# Fitting a nanobody to holo-[acyl-carrier-protein] synthase

How does a binder cover an oily patch ringed by charges? Burying nonpolar surface is favorable, but taking water from a charged group is costly unless a partner replaces it. This site on bacterial holo-[acyl-carrier-protein] synthase poses that problem, with aromatic rings and isoleucines lying among basic and acidic side chains.

Target sequence: MTVGVDIIEVKRIEKAIKKWGKRFLTRIFLPDEITYCMSMRNPYIYFAARFAAKEAFSKALGTRIKRLSWKDIEVSHKKSGKPYLKITGTSKKLLNGRKYDISISHTDSLAIATVIIESG

Starting nanobody (VHH): EVQLVESGGGVVQPGGSLRLSCAASGFTFSDYGMSWVRQAPGKGPEWVSSILFFGSITLYADSVKGRFTISRDNSKNTLYLQMNSLRPEDTALYYCAKENIGDDDSDYSSQGTLVTVSS

Here is the predicted structure of the unmutated complex.
């Protein structure tokens, strides 16, 4: 079993979004993720959480996120509201059919994500 | 004290290449994003490219995408801009900048390095 964890300051994500706008958002997040985050009272918390989730997943795979495509890792949610990851592309190949799970938590200032991947 | 010193400018023909460097001191280089900004004669400043501290994310202005590559070497506290397929419209004074967190304005280099692309 492998684990990845990432924590990110919400203000760093907020500044990037305010300064670079769509260029930043569309580089990292899928359309459904953008729509979901923008529906929230403080979208920056939820963007930060998704950023942390993508980083945590790449760490659990034992690689850097830059060797993957950010958009191969999509944060979605079940009807219950529980977050889960949709994995495509190179990330799916590296995952090689292994089971995984994610947990996300945040404050107004920090977002943290943890991903676990089973051994094959 | 934040200090940014750029170098590597010069005169090149269209289609040529140059590599700009920006030596940084006075802050923990790896904790901050960095940018290149240029100012052509008689024009206002134009953002060129950024490399963010998180995820090694790189961003480019449409006018340079595919031709310029931003990079950094944290062990040398140095930011780079590899400029290929240069055009006369790339002629400008190039500055580097430290991207601060929160409300703080960016810290810019004071001198700039001149790039001239001409036949």
């Amino acid at each position: 079993m492998t684990v990845g964890v990432d924590i990110i300051e919400v203000k760093r994500i907020e500044k990037a979004i305010k300064k670079w706008g769509k260029r930043f958002l569309t580089r990292i997040f899928l359309p459904d993720e953008i729509t979901y985050c923008m529906s929230m009272r403080n979208p920056y918390i939820y963007f930060a959480a998704r950023f942390a989730a993508k980083e945590a997943f790449s760490k659990a795979l034992g690689t850097r996120i830059k060797r993957l495509s950010w958009k191969d890792i999509e944060v979605s949610h079940k009807k219950s509201g529980k977050p889960y990851l949709k994995i495509t592309g190179t990330s799916k190949k590296l995952l090689n059919g292994r089971k995984y799970d994610i947990s996300i938590s945040h404050t107004d200032s920090l977002a943290i994500a943890t991903v676990i991947i089973e051994s094959g | 004290e934040v200090q940014l010193v750029e170098s590597g400018g010069g005169v090149v023909q269209p289609g040529g290449s140059l590599r700009l460097s920006c030596a940084a001191s006075g802050f923990t280089f790896s904790d901050y994003g960095m940018s290149w900004v240029r100012q052509a004669p008689g024009k206002g400043p134009e953002w060129v490219s950024s490399i963010l501290f998180f995820g090694s994310i790189t961003l480019y202005a449409d006018s340079v995408k595919g031709r310029f590559t931003i990079s950094r070497d944290n062990s040398k506290n140095t930011l780079y801009l590899q400029m290929n397929s240069l055009r006369p419209e790339d002629t400008a004074l190039y500055y580097c900048a430290k991207e601060n967190i929160g409300d703080d304005d960016s810290d810019y280099s004071s001198q700039g390095t001149l790039v001239t692309v001409s036949s």

All structures and binding effects here are computed, not measured, and may be mistaken. Residues are numbered sequentially along each chain, without an antibody numbering scheme. Every substitution is in the binder, and each variant is made from and compared with the current lead, the best design so far.

## p.Phe53Tyr and p.Leu59Tyr

Binder Phe53 rests against target Arg12, and binder Leu59 against target Trp20. What happens when both become tyrosine?

Result: Predicted affinity decreases, and the starting design remains the current lead. The variant has no reliable modelled placement, so the effects of a hydroxyl at 53 and a larger side chain at 59 cannot be traced.

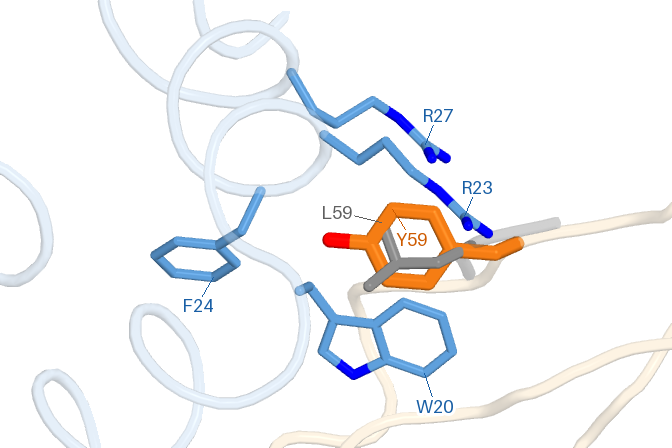
The p.Leu59Tyr substitution, old side chain gray and new orange, with target Trp20, Arg23, Phe24 and Arg27 in blue. Only one of the repeated predictions is pictured each time, with dashes for its possible hydrogen bonds; some don't hold up in repeat predictions, and the text doesn't count them.

## p.Phe54Leu and p.Leu59Lys

Binder Phe54 sits among target Ile8, Arg12, Ile13, Phe24 and Phe51, while binder Leu59 meets target Trp20. How do leucine at 54 and lysine at 59 fare?

Result: The pair is predicted to be deleterious and is dropped. Its binding geometry is uncertain. Leucine may underfill the pocket, or lysine may be unwelcome near the target's arginines.

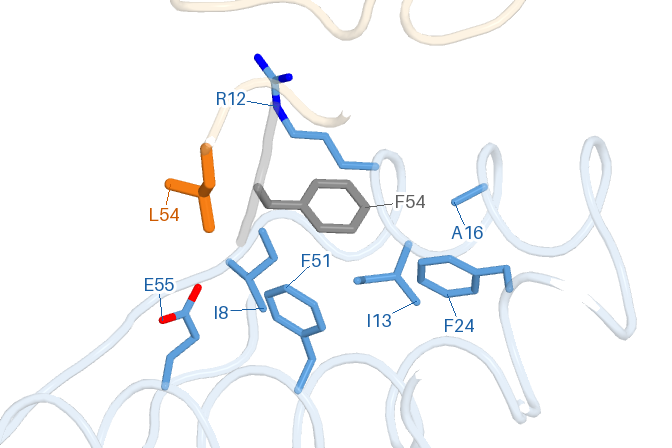
The p.Phe54Leu substitution, overlaid on the earlier pose, among target Ile8, Ile13, Phe24 and Phe51.

## p.Phe53Asp and p.Ile57Val

Binder Phe53 lies against target Arg12, and binder Ile57 touches target Ile28, Phe51 and Trp70. What follows from an acid at 53 and one less carbon at 57?

Result: Predicted affinity increases, and this variant becomes the current lead. Asp53 forms a salt bridge with target Arg12, while Val57 contacts target Phe24, Ile28 and Phe51. Binder Ile101 moves from target Arg12 to Lys15, and binder Asp31 loses its backbone hydrogen bond to that arginine. Charge pairing, easier nonpolar fit or both could explain the gain.

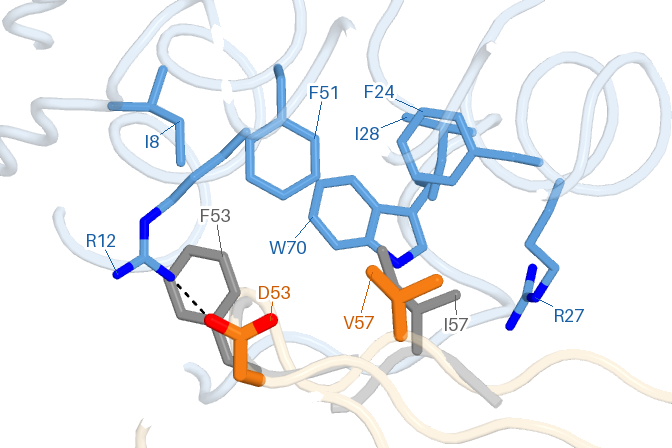
The p.Phe53Asp and p.Ile57Val substitutions with target Arg12, Phe24, Ile28 and Phe51.

## p.Leu59Met

Binder Leu59 now touches target Trp20 and Arg27. Does a longer, more flexible methionine make a difference?

Result: The substitution is predicted to be neutral, so leucine stays. Methionine additionally reaches target Arg23 and Phe24, but the cost of ordering its side chain may offset that contact.

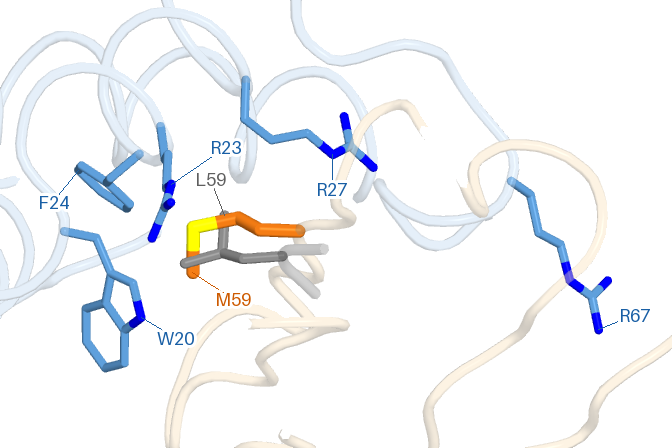
The p.Leu59Met substitution beside target Trp20, Arg23, Phe24 and Arg27.

## p.Asp53Arg

Binder Asp53 is paired with target Arg12. What does reversing its charge do?

Result: Predicted affinity decreases sharply, and aspartate is kept. No dependable complex emerges, plausibly because attraction to the target's arginine has become repulsion.

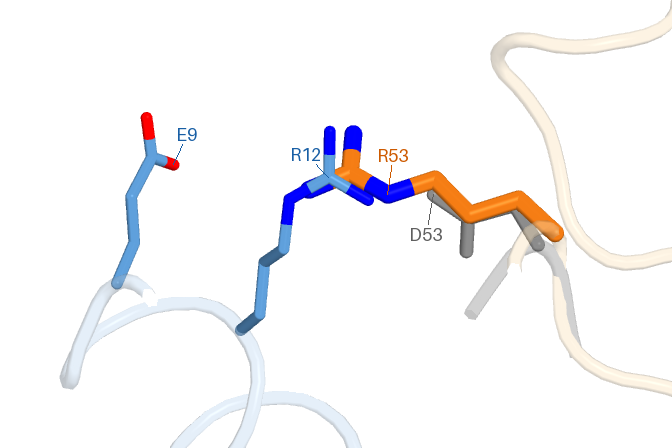
The p.Asp53Arg substitution, overlaid on the earlier pose, near target Glu9 and Arg12.

## p.Ser106Phe

Binder Ser106 only grazes target Lys19. What would an aromatic ring do here?

Result: Predicted affinity is essentially unchanged, and serine stays. The ring also makes little contact with that lysine, suggesting a peripheral position. Some contacts lapse elsewhere, including the hydrogen bond from binder Ser50 to target Trp20.

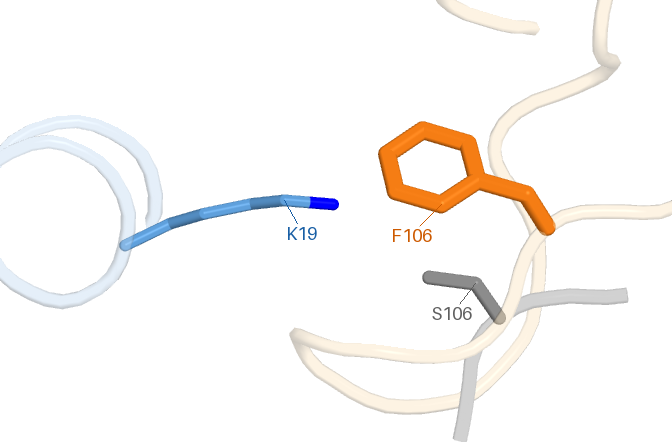
The p.Ser106Phe substitution with target Lys19.

## p.Val57Phe

Binder Val57 nestles against target Phe24, Ile28 and Phe51. How does phenylalanine suit these nonpolar neighbors?

Result: It is predicted to be deleterious, so valine remains. The ring reaches target Arg27 and Trp70 but leaves Phe51. Binder Leu59 loses contact with target Arg27, and binder Ser50 loses its hydrogen bond. The extra bulk probably disturbs the surrounding fit.

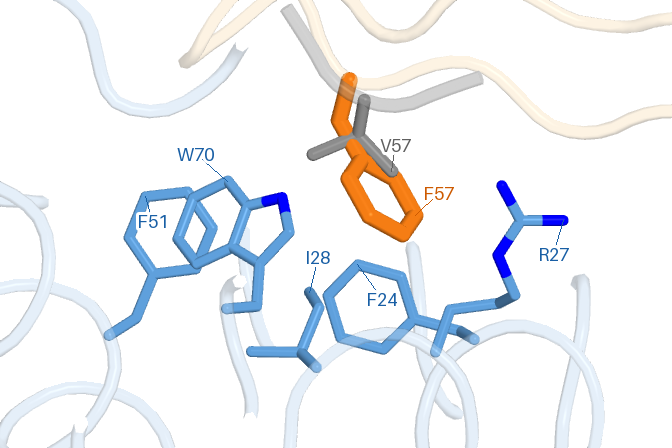
The p.Val57Phe substitution among target Phe24, Arg27, Ile28, Phe51 and Trp70.

## p.Asp53Glu and p.Val57Ile

Binder Asp53 bridges to target Arg12, and binder Val57 meets target Phe24, Ile28 and Phe51. What if each grows by one carbon?

Result: The combination is predicted to be neutral and is not adopted. Isoleucine keeps valine's partners, while glutamate only brushes target Arg12. Unless the two effects cancel, that salt bridge seems dispensable.

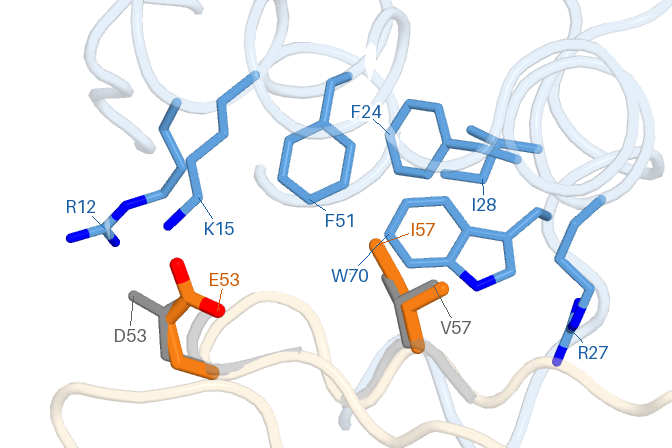
The p.Asp53Glu and p.Val57Ile substitutions with target Arg12, Phe24, Ile28 and Phe51.

## p.Leu52Ile and p.Phe54Asp

Binder Leu52 lies on target Trp20 and Phe24, and binder Phe54 occupies the pocket of target Ile8, Arg12, Ile13, Ala16, Phe24 and Phe51. How do different branching at 52 and an acid at 54 fare?

Result: Predicted affinity falls steeply, and neither substitution is kept. The modelled arrangement is unreliable. Burying a charge in a mostly oily pocket is a likely cause, though isoleucine may contribute.

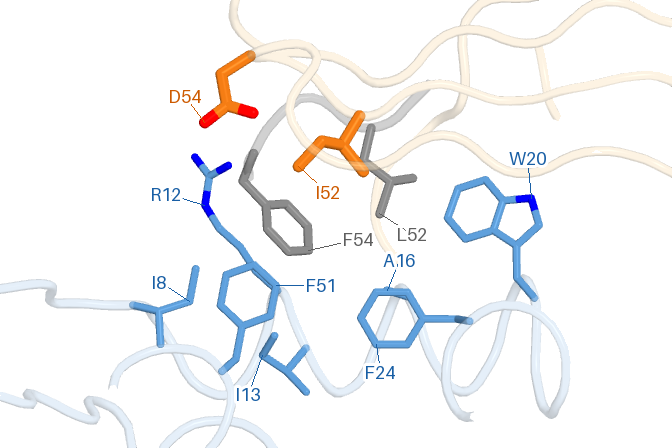
The p.Leu52Ile and p.Phe54Asp substitutions, overlaid on the earlier pose, with target Ile13, Trp20, Phe24 and Phe51.

## p.Gly55Ile and p.Val57Phe

Binder Gly55 is just within reach of target Phe51, Glu55, Ile65 and Trp70, while binder Val57 contacts target Phe24, Ile28 and Phe51. What comes of adding nonpolar bulk at both?

Result: The pair is predicted to be strongly deleterious and is discarded. No trustworthy structure results. Since it fares worse than p.Val57Phe alone, isoleucine may compound the crowding.

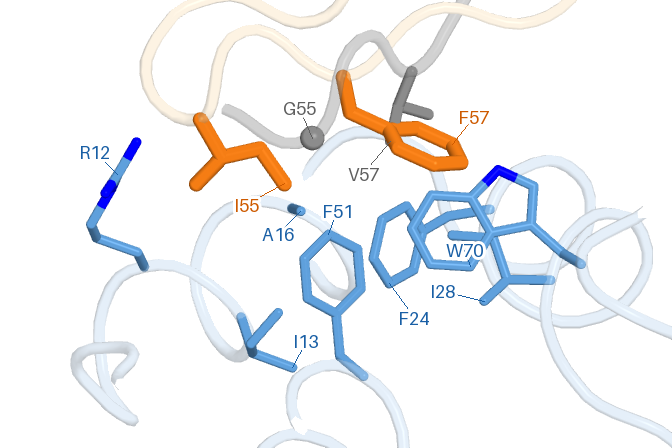
The p.Gly55Ile and p.Val57Phe substitutions with target Phe24, Ile28, Phe51 and Trp70.

## p.Leu52Trp

Binder Leu52 leans on the rings of target Trp20 and Phe24. How does tryptophan do in that company?

Result: There is a large decrease in predicted affinity, and leucine stays. The binder cannot be placed with confidence, suggesting that the indole ring is too big for this space.

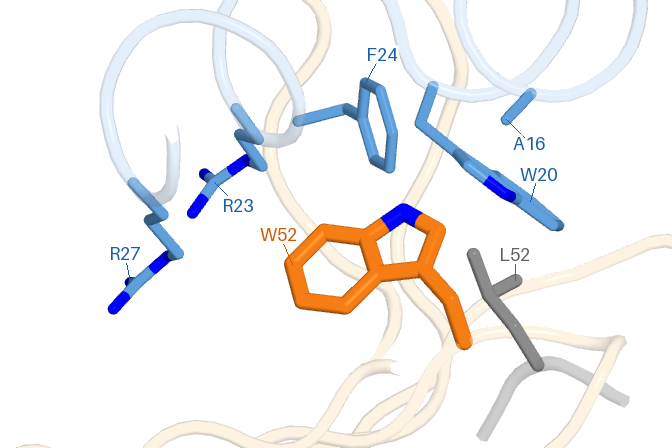
The p.Leu52Trp substitution near target Ala16, Trp20 and Phe24.

## p.Asp53Ile and p.Gly55Asn

Binder Asp53 pairs with target Arg12, while binder Gly55 skims target Phe51, Glu55, Ile65 and Trp70. What about a hydrocarbon at 53 and an amide at 55?

Result: Predicted affinity decreases greatly, leaving the current lead in place. With the geometry unresolved, either the lost negative charge or the added side chain could be responsible.

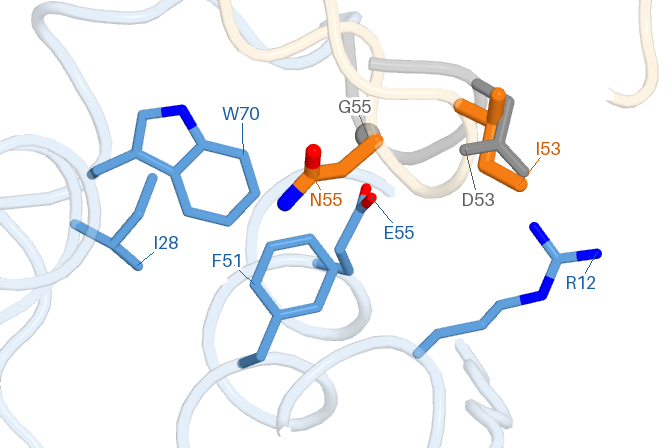
The p.Asp53Ile and p.Gly55Asn substitutions, overlaid on the earlier pose, with target Arg12, Phe51, Glu55 and Trp70.

## p.Gly55Arg

Binder Gly55 has only glancing contact with target Phe51, Glu55, Ile65 and Trp70. What happens when it becomes a long, positively charged arginine?

Result: The substitution is predicted to be beneficial and joins the current lead. Arginine forms salt bridges with target Asp6 and Glu55, donates a hydrogen bond to the backbone of target Ile7 and lies along target Phe51. Reaching this acidic spot apparently outweighs losing the binder's Ser50 hydrogen bond and Asp53 salt bridge.

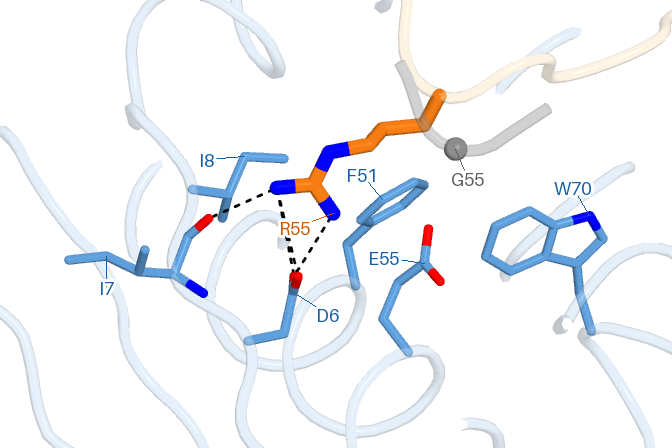
The p.Gly55Arg substitution with target Asp6, Ile7, Phe51 and Glu55.

## p.Leu52Trp and p.Arg55Lys

Binder Leu52 touches target Trp20 and Phe24, and binder Arg55 engages target Asp6, Ile7, Phe51 and Glu55. How do tryptophan and lysine behave together?

Result: They are predicted to be strongly deleterious and are not retained. The binder shifts, with Trp52 also reaching target Arg23 and Arg27. Lysine keeps the bridge to target Asp6, loses target Glu55 and approaches the like charge of target Arg12. Binder Asp31 gains a salt bridge with target Lys19, but binder Trp47, Ser50 and Thr58 lose contacts. The bulky ring may push the interface out of register.

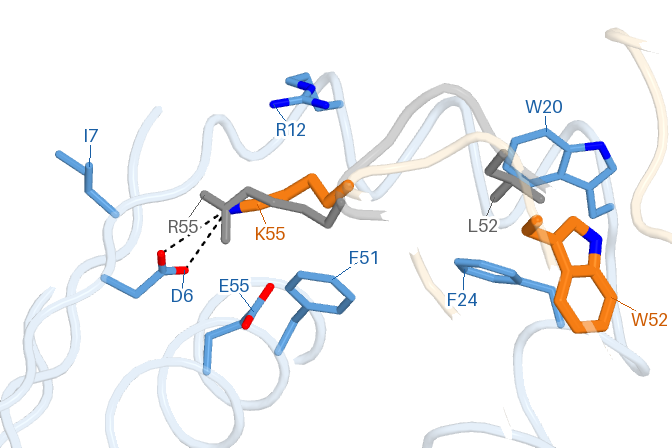
The p.Leu52Trp and p.Arg55Lys substitutions with target Asp6, Arg12, Trp20, Phe24 and Glu55.

## p.Arg55Lys

Binder Arg55 spans target Asp6 and Glu55. What does lysine do on its own?

Result: Predicted affinity decreases, though less than with tryptophan alongside, and arginine stays. Lysine retains target Asp6 and Phe51, loses the bonds to target Glu55 and Ile7, and sits near positively charged target Lys59. Its single amino group probably cannot serve as many partners as arginine's broad guanidinium group.

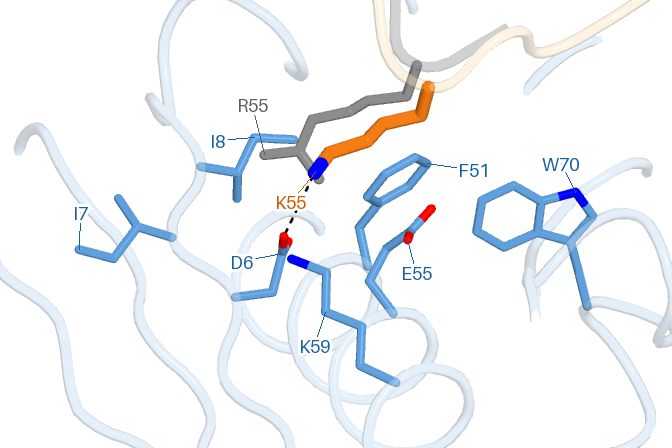
The p.Arg55Lys substitution with target Asp6, Ile7, Glu55 and Lys59.

## p.Ile101Asp

Binder Ile101 now makes only faint contact with target Lys15. What is the effect of aspartate here?

Result: Predicted affinity increases, making this variant the current lead. Aspartate settles against that lysine and forms a salt bridge, likely suiting the basic rim better than a loosely engaged hydrocarbon.

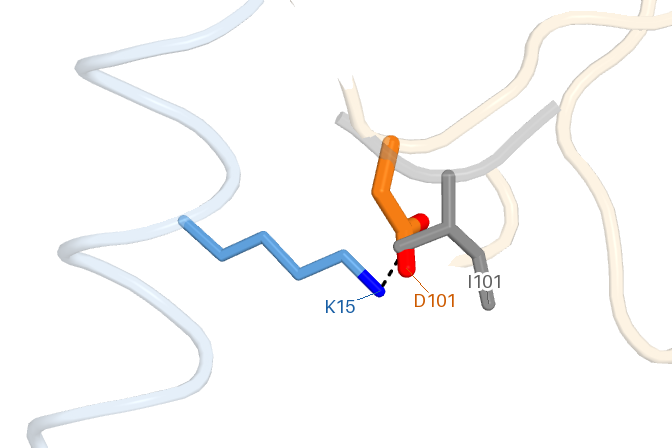
The p.Ile101Asp substitution with target Lys15.

## p.Val57Tyr

Binder Val57 still contacts target Phe24, Ile28 and Phe51. How does a ring bearing a hydroxyl compare?

Result: Tyrosine is predicted to be highly deleterious, so valine is kept. No convincing placement is found. The ring may crowd the site, as inferred for phenylalanine, with the added cost of burying a polar group.

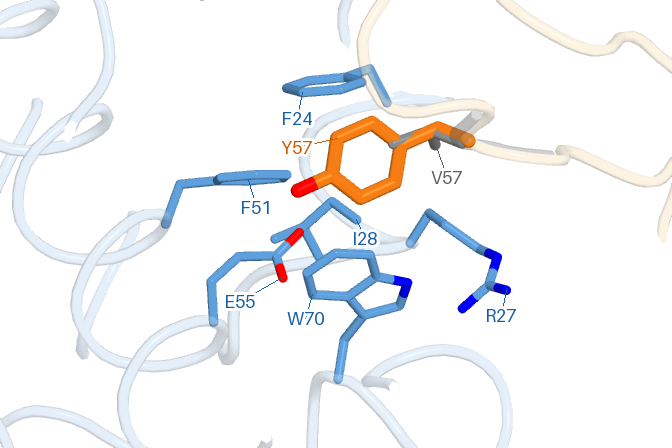
The p.Val57Tyr substitution, overlaid on the earlier pose, among target Phe24, Ile28, Phe51 and Trp70.

## p.Arg55Gly and p.Gly102Phe

Binder Arg55 bridges target Asp6 and Glu55, while binder Gly102 makes a backbone hydrogen bond to target Lys19. What if 55 returns to glycine and 102 gains a ring?

Result: Predicted affinity drops sharply, and both substitutions are set aside. The complex is too uncertain to interpret. Glycine cannot make arginine's salt bridges, and phenylalanine may also distort the loop around 102.

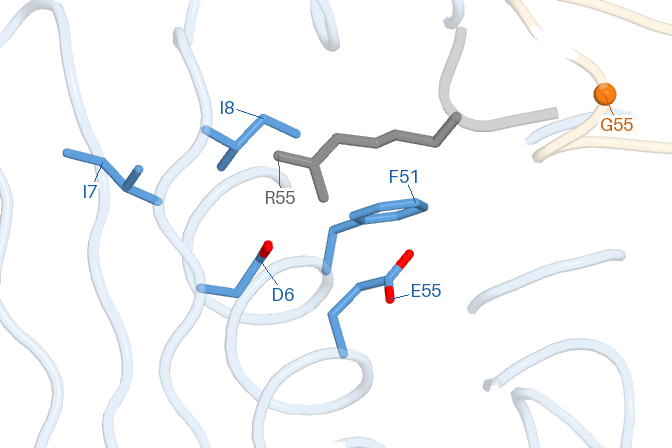
The p.Arg55Gly substitution, overlaid on the earlier pose, with target Asp6, Ile7, Phe51 and Glu55.

## p.Arg55Phe

Besides its polar bonds to target Asp6, Ile7 and Glu55, binder Arg55 rests on target Phe51. How does phenylalanine fare in its place?

Result: The substitution is predicted to be deleterious, and arginine remains. The ring touches target Ile8, Phe51 and Glu55 but makes none of those polar bonds, and binder Asp53 loses a backbone hydrogen bond to target Arg12. Packing alone seems a poor replacement for charge pairing.

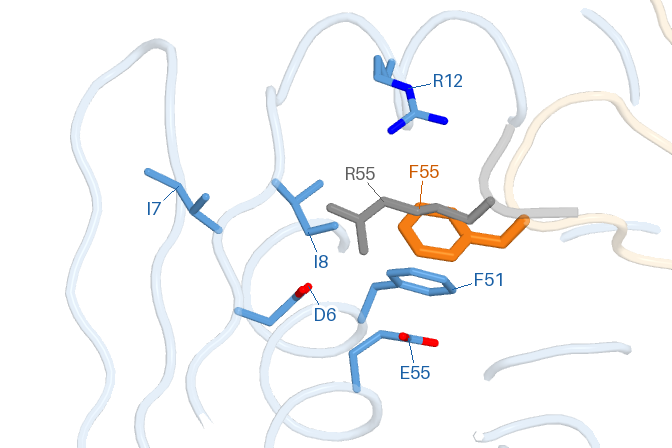
The p.Arg55Phe substitution with target Asp6, Ile8, Phe51 and Glu55.

## What this target wants from a binder

The best design overall carries p.Phe53Asp, p.Gly55Arg, p.Ile57Val and p.Ile101Asp. Its predicted affinity is far higher than the starting nanobody's, and its interface is modelled with confidence.

Final sequence: EVQLVESGGGVVQPGGSLRLSCAASGFTFSDYGMSWVRQAPGKGPEWVSSILDFRSVTLYADSVKGRFTISRDNSKNTLYLQMNSLRPEDTALYYCAKENDGDDDSDYSSQGTLVTVSS

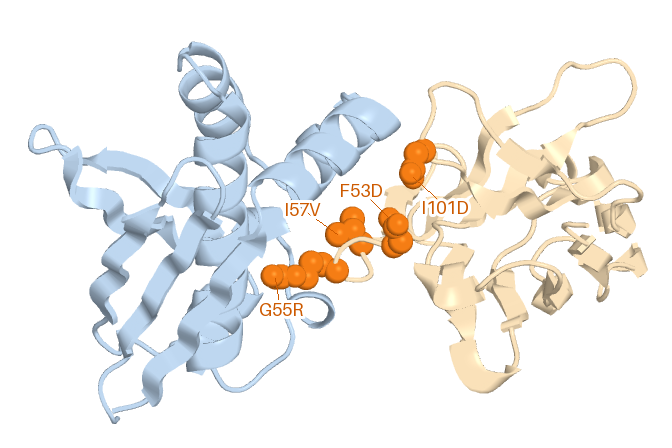
The whole final complex, target pale blue and binder pale orange, with side chains that differ from the start as orange spheres.

The predictions favor a nonpolar core of carefully limited size. Binder Phe54 fills the pocket around target Ile8, Ile13, Phe24 and Phe51, although it is never substituted alone. Binder Leu52 covers target Trp20 and Phe24, valine or perhaps isoleucine suits binder position 57, and leucine or methionine serves at 59.

Around that core, they favor charges matched to their local partners. Binder Arg55 reaches target Asp6 and Glu55 and is preferred to lysine, phenylalanine or glycine. Binder Asp101 and Glu99 pair with target Lys15 and Lys19, respectively. An acid at binder position 53 is compatible with target Arg12, even though its final contact is a backbone hydrogen bond.

The predictions argue against tryptophan at binder position 52, aromatic rings at 57, arginine at 53 and, less certainly, a smaller or charged residue at 54. Added size or contact is not enough by itself: side chains fare best when they fit the space and complement the charge in front of them.